The target was zinc finger SWIM domain-containing protein 4-like, from Protostomia, possibly a single domain of it.

Target: MIVFIVFQDSHPAIADIHWAVALAHSLGRAELQAMLPLLVKNVQCAPVLSDVLRRCCVAAAGCSRARPAPPRPPTPLRPLLEAALRAYASTTHARLAHISPRHYADFVDFLGKARDTFALAHDGPHQFAALLQEIKLKYKGKKKLMFLVKERFG

Starting binder: QSSSSRSFRKAKKALYKAYARYRSGEITPSEFRKYFREAIKSAKSKEEKRKLFRAFLALFASN

Computed backbone of the complex, before any changes:
């Protein structure tokens, strides 16, 4: 059984992933990259995947974290990016299916993280715009949600 | 003769026993993590930490 399996609501499992990523980062780029196949296979939490991706990009480039340049991830990291984008898309749809007004602000914040992650992909801004349009069409009856989405993303 | 090397060997042995118990369901992921953290902390060099990290990545990948 894989230690790194993360359910969206499992706080201890998320802490284990963050701890493991921090450890790998402190040990070196090679250790962080060796961890990637395990993460892609076993982690379904989109923000965790995108956080790992960002750390791998910084480690590979040797850049300062003070300037978050949005370069496309190196070829070895593309599977991680694709996994993150799939997770953002699937989680977006899953959350919308049963969303309540109490969670609208959290959902819009989550979409913001999705946008930032899509921006790392070559055609990513186009893909995110298509996701937004799909949401606006399918959930147009949820007027308060649509107002918040339009306020944040246009 | 080194007391630090014996401490690391002892912590590493405890970690591998904890892994077997974790696989059998006797201990939680949180409990297993404590053993791994202790073994990493006990290692004297970054290279020993890397070796241990890679060994456990390989164990997790094979399962």
């Amino acid at each position: 059984m894989i230690v790194f399996i993360v359910f969206q609501d499992s706080h201890p499992a998320i802490a284990d992933i963050h701890w493991a990523v921090a450890l790998a980062h402190s040990l070196g780029r090679a250790e962080l990259q060796a961890m990637l196949p395990l993460l892609v296979k076993n982690v379904q939490c989109a923000p965790v995947l995108s956080d790992v991706l960002r750390r791998c990009c910084v480690a590979a480039a040797g850049c300062s974290r003070a300037r978050p340049a949005p370069p496309r991830p190196p070829t070895p990291l593309r599977p991680l990016l694709e996994a993150a984008l799939r997770a953002y898309a699937s989680t977006t749809h899953a959350r919308l299916a049963h969303i309540s007004p109490r969670h609208y602000a959290d959902f819009v914040d989550f979409l913001g993280k999705a946008r930032d992650t899509f921006a790392l992909a070559h055609d990513g801004p186009h893909q995110f715009a298509a996701l937004l349009q799909e949401i606006k069409l399918k959930y147009k009856g949820k007027k308060k949600l649509m107002f918040l989405v339009k306020e944040r993303f246009g | 003769q080194s007391s630090s090397s014996r401490s690391f060997r002892k912590a590493k042995k405890a970690l591998y026993k904890a892994y077997a118990r974790y696989r059998s369901g006797e201990i939680t992921p949180s409990e297993f993590r404590k053993y791994f953290r202790e073994a990493i902390k006990s290692a004297k060099s970054k290279e020993e930490k890397r070796k241990l990290f890679r060994a456990f990545l390989a164990l997790f990948a094979s399962n």

Every structure and binding outcome here was computed, and none was measured.

## Variant 1: F53L

F53, in the binder's third helix, lay against target L23, A24, L27 and E31. For binding, F53L was predicted to be detrimental. The variant had no reliable pose, perhaps because leucine could not fill the space as the aromatic ring had.

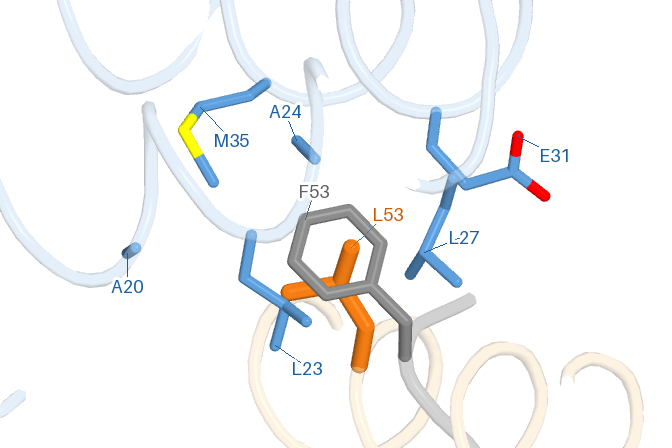
F53L near target L23, A24, L27 and E31, with the old side chain gray, the new one orange and target residues blue. Only one of the repeated predictions is pictured each time, with dashes for its possible hydrogen bonds; some don't hold up in repeat predictions, and the text doesn't count them.

## Variant 2: F53W/L57E/A61L

Along the same helix, F53 covered the L23–E31 patch, L57 met target A34 and M35, and A61 grazed target L38. Together, F53W/L57E/A61L greatly loosened the modelled grip. No dependable pose emerged. A crowded ring or a charge against nonpolar residues could have been responsible.

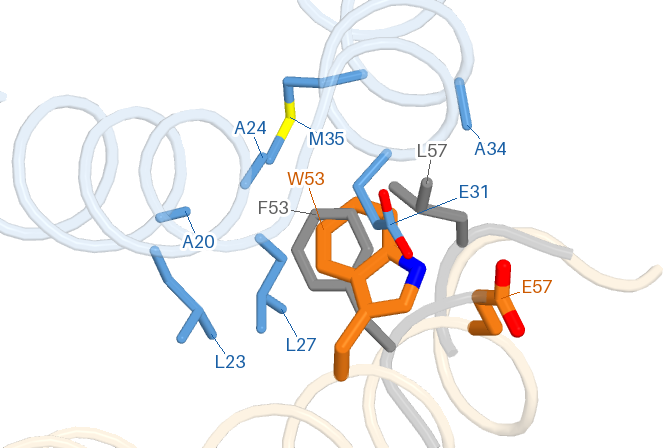
F53W and L57E near target L23, L27, A34 and M35.

## Variant 3: R37K

R37, in the second helix, rested on target W19. With R37K, the binder was predicted to bind more tightly, and this became the best design so far. Lysine kept both the positive charge and the W19 contact, so the contacts did not explain the gain.

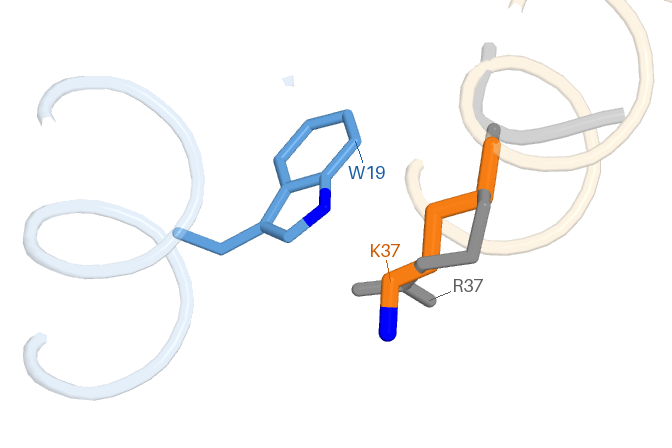
R37K beside target W19.

## Variant 4: R33V/R54L/N63Q

Binder R33 lay against target D16 and W19, forming a salt bridge with D16. R54 paired with target E31 and touched A34, while terminal N63 had no steady partner. With R33V/R54L/N63Q, the binder was expected to bind more avidly, and all three were carried forward.

V33 still met D16 and W19, L54 leaned on E31, and Q63 brushed target K41. Binder I40 gained contact with W19, while K49 and F60 lost their packing against target L27 and M1, respectively. The two salt bridges were evidently dispensable, though no substitution could be credited alone.

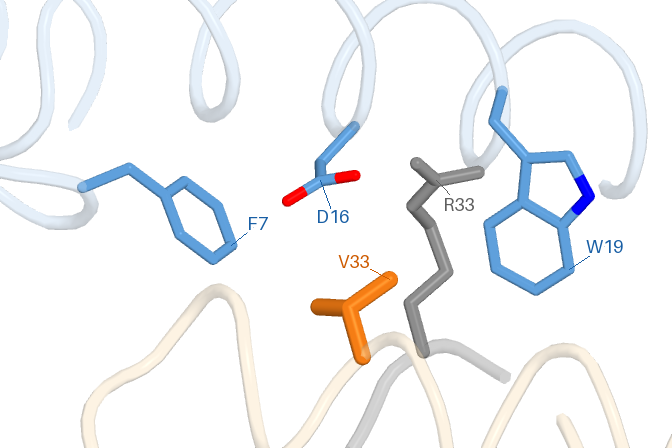
R33V near target D16 and W19.

## Variant 5: F53R

Binder F53 now touched target M35 as well as L23, A24, L27 and E31. Given F53R, the binder was predicted to bind far worse. Its placement became uncertain, probably because a charged, flexible chain suited this largely nonpolar patch poorly, even with E31 nearby.

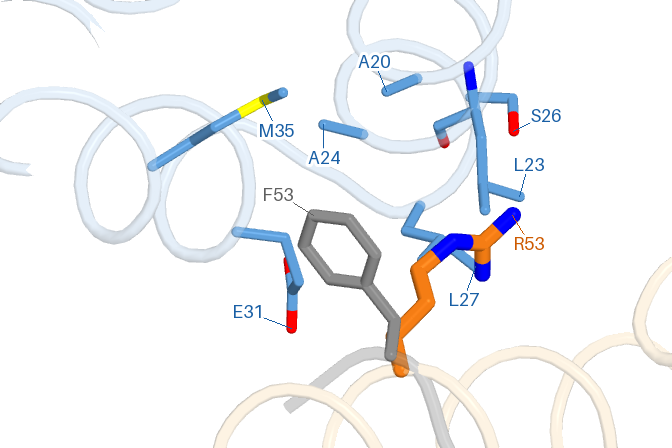
F53R, laid onto the earlier design's pose, near target L23, L27, E31 and M35.

## Variant 6: K49L

K49, in the third helix, only grazed target L27. As far as predicted binding went, K49L was severely detrimental. No trustworthy pose remained, a larger effect than so slight a contact could explain.

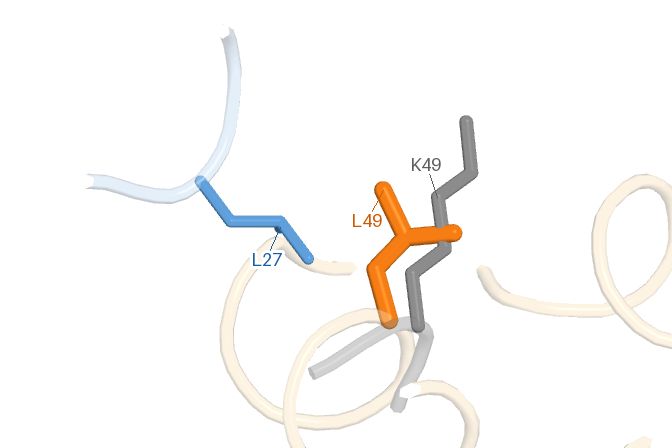
K49L beside target L27.

## Variant 7: P29T/K49F/F60W

Binder P29, in the second helix, had no lasting contact, K49 brushed target L27, and F60 rested on target L38. Adding P29T/K49F/F60W sharply weakened the computed grip. The variant lacked a settled pose. Replacing K49 was again a suspect, but the extra bulk at 60 could also have mattered.

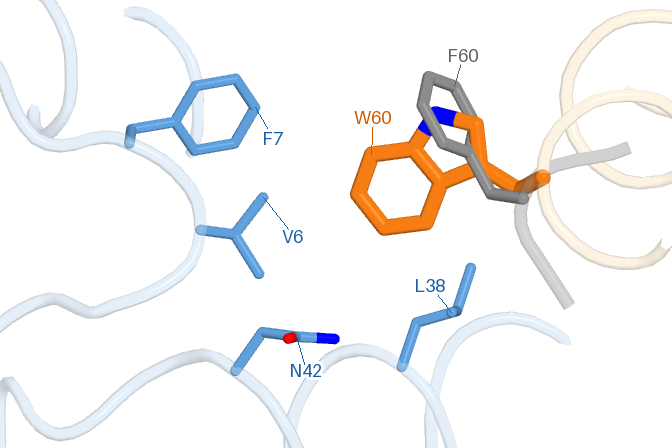
F60W, laid onto the earlier design's pose, near target V6, F7, L38 and N42.

## Variant 8: K49I/L54I/A61S

In the third helix, K49 and A61 lightly touched target L27 and L38, respectively, and L54 lay against E31. With K49I/L54I/A61S, the binder appeared in the prediction to bind much less tightly. No reliable pose was found. Isoleucine favors helices less than leucine or lysine, which may have contributed.

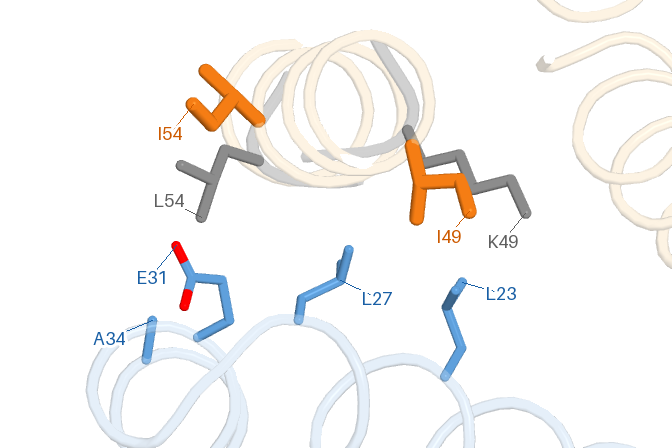
L54I and K49I, laid onto the earlier design's pose, near target L23, L27, E31 and A34.

## Variant 9: P29E/I40L/F60M

Binder P29 had no steady partner, I40 met target W19 and L23, and F60 met L38. With P29E/I40L/F60M, the binder was expected to bind less avidly.

E29 skimmed target I2, V3 and F4, L40 kept only W19, and M60 just reached F4 and L38. Binder F36 gained contact with L23, and R50 with L27. Thinner packing at 40 and 60, or an acid beside nonpolar residues, may have outweighed those gains.

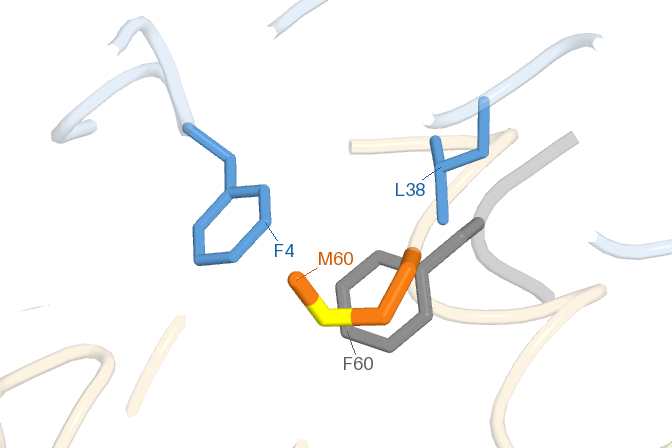
F60M near target F4 and L38.

## Variant 10: K34A

K34, in the second helix, made no steady contact. Given K34A, the binder was predicted to bind about as before, and the substitution was not kept. The alanine also had no partner, suggesting that this position lay outside the interface.

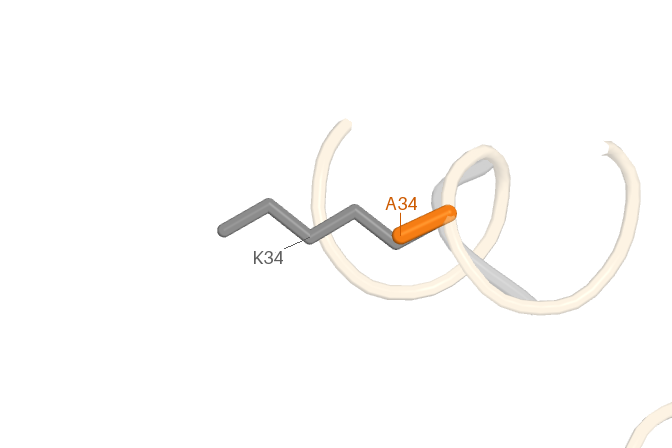
K34A, with no target residue close enough to be drawn.

## Variant 11: S30T/K37R/L57K

Binder S30 hydrogen-bonded to target D16, K37 now formed a salt bridge with D16 while resting on W19, and L57 met target A34 and M35. For predicted binding, S30T/K37R/L57K was strongly detrimental.

T30 lost the hydrogen bond and only brushed target P12, A13 and D16. R37 kept the lysine's contacts, and K57 lay against A34 and L38. Binder F36 left W19, while F32, F56 and F60 gained target I2, W19 and M35, respectively. The lost bond and a charge on a nonpolar surface were both plausible causes.

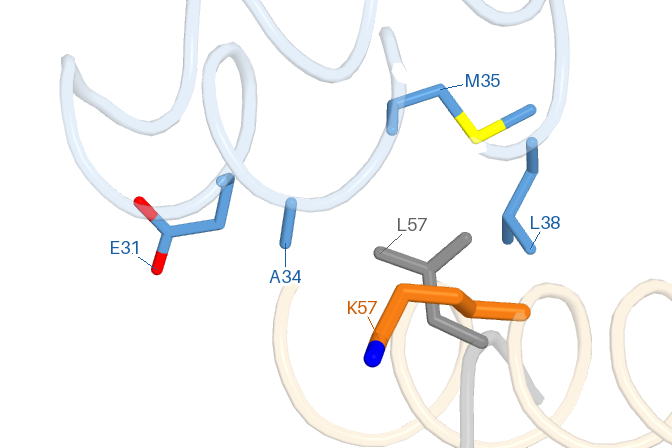
L57K near target A34, M35 and L38.

## Variant 12: F36W

F36, in the second helix, lay against target W19. Introducing F36W greatly loosened the predicted grip. The tryptophan still touched W19, but binder I40 no longer did, suggesting that the larger ring disturbed the neighboring packing.

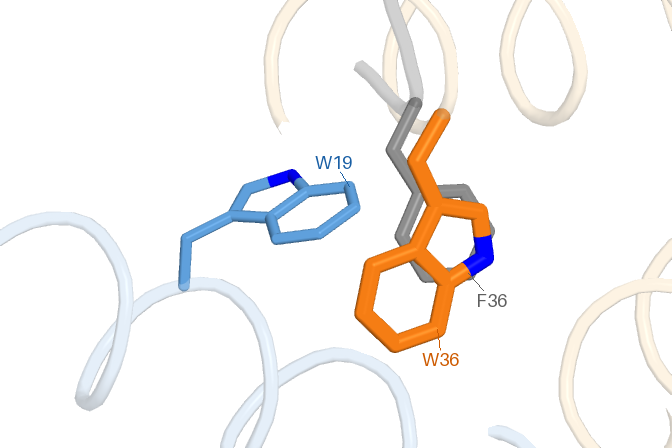
F36W beside target W19.

## Variant 13: P29F/L57A/S62A

Binder P29 and S62 had no steady contacts, while L57 met target A34 and M35. With P29F/L57A/S62A, the modelled binder appeared to bind more tightly and became the best design so far.

F29 settled against target F4, A13 and D16, A57 only grazed A34 and L38, and A62 remained free. Binder R50 gained contact with L27, and I40 lost W19. The added aromatic surface at 29 was a plausible source of the gain, although it was never tested alone.

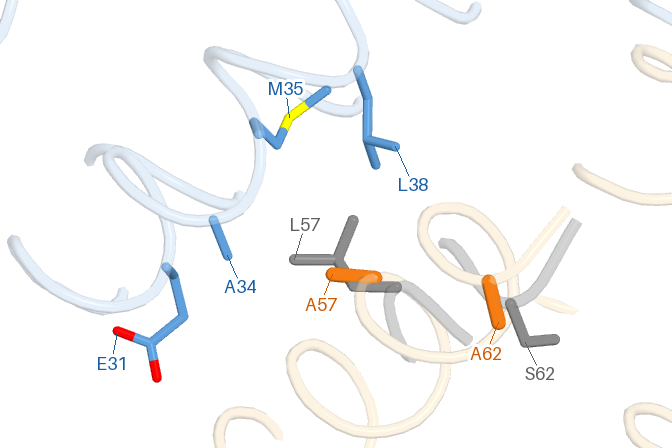
L57A and S62A, with target E31, A34, M35 and L38.

## Variant 14: V33H/F36Y/F53I

Binder V33 touched target D16 and W19, F36 touched W19, and F53 covered its patch from L23 to M35. With V33H/F36Y/F53I, the binder was expected to bind far less avidly. Its pose was unresolved. Losing F53 could have sufficed, though the more polar groups near W19 might also have hurt.

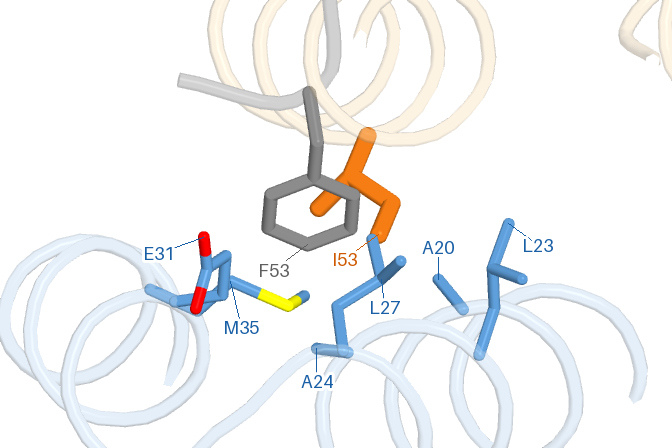
F53I near target L23, A24, L27, E31 and M35.

## Variant 15: S30A/I40D/K46R

Binder S30 hydrogen-bonded to target D16, I40 rested on L23, and K46, in the third helix, rested on L27. Given S30A/I40D/K46R, the binder was predicted to bind much worse. No credible pose remained. Removing the hydroxyl and placing an acid against leucine were both likely liabilities.

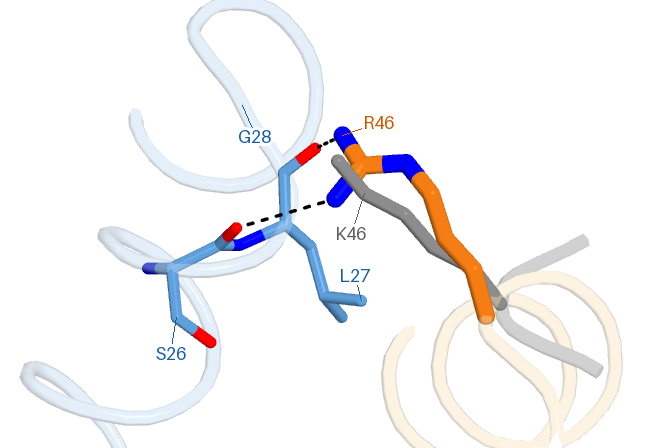
K46R near target S26, L27 and G28.

## Variant 16: I40W

I40, in the second helix, lay against target L23. In the computed binding, I40W was highly detrimental. The variant could not be placed reliably, possibly because tryptophan was too large for the space beside L23.

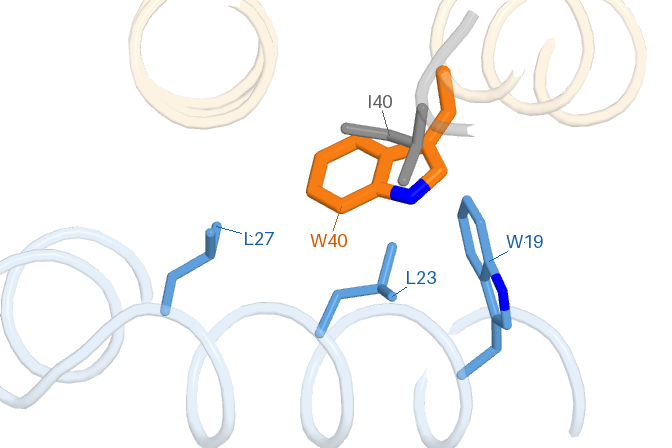
I40W near target W19, L23 and L27.

## Variant 17: Q63L

Q63, at the binder's tail, brushed target I2 and K41. Adding Q63L left the predicted grip about unchanged, and it was not kept. L63 formed a backbone hydrogen bond to K41, and binder K46 gained one to the backbone of target S26. Neither brought a clear benefit, and the terminal side chain seemed to matter little.

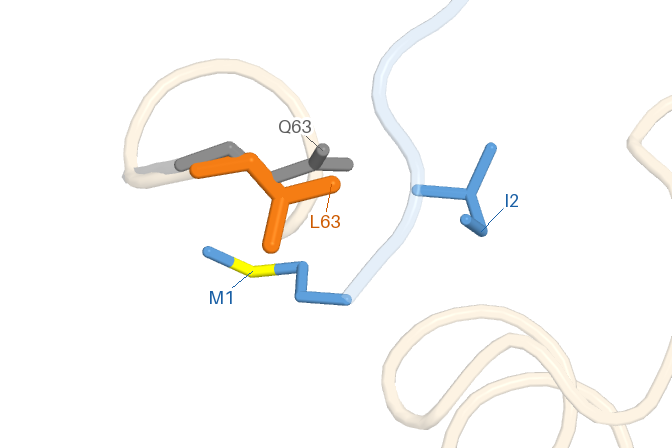
Q63L near target M1 and I2.

## The final design and the target's preferences

The best design was variant 13, carrying P29F/R33V/R37K/R54L/L57A/S62A/N63Q. It had a confidently modelled interface and was predicted to bind far better than the starting binder.

Final binder: QSSSSRSFRKAKKALYKAYARYRSGEITFSEFVKYFKEAIKSAKSKEEKRKLFLAFAALFAAQ

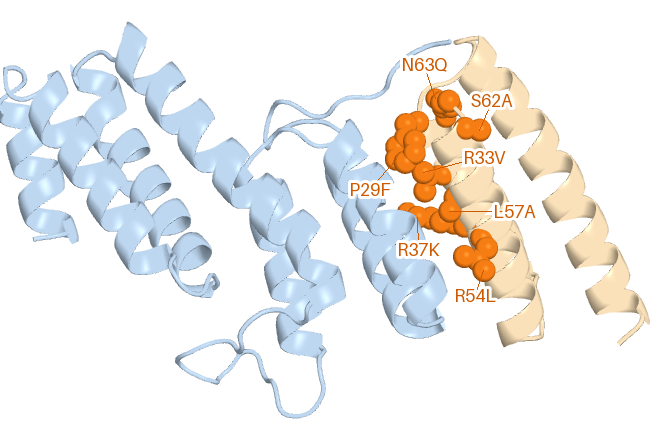
The final complex, with the target pale blue, the binder pale orange and side chains that differ from the start shown as orange spheres.

The predictions favored two binder helices covering a largely nonpolar surface around target W19, L23 and L27. Phenylalanine at 53 was central, spanning target L23, A24, L27, E31 and M35, and every variant replacing it fared worse. Phenylalanine at 36 against W19 and isoleucine at 40 against L23 were both preferred to tryptophan. F29 and F60 extended the contact to target F4 and L38, while V33, L54 and A57 were favored only as parts of combinations.

Polar contacts flanked this core. Target D16 took a hydrogen bond from binder S30 and a salt bridge from K37, where lysine was preferred to arginine. Binder R50, never varied, paired with target E31 and the L27 backbone, and K46 and K49 lay against L27.

The predictions argued against larger rings at 36 and 40, any tested replacement at 53, and nonpolar substitutes for K49. On the weaker evidence of combined substitutions, they also disfavored charges at 40 or 57 and the loss of serine at 30.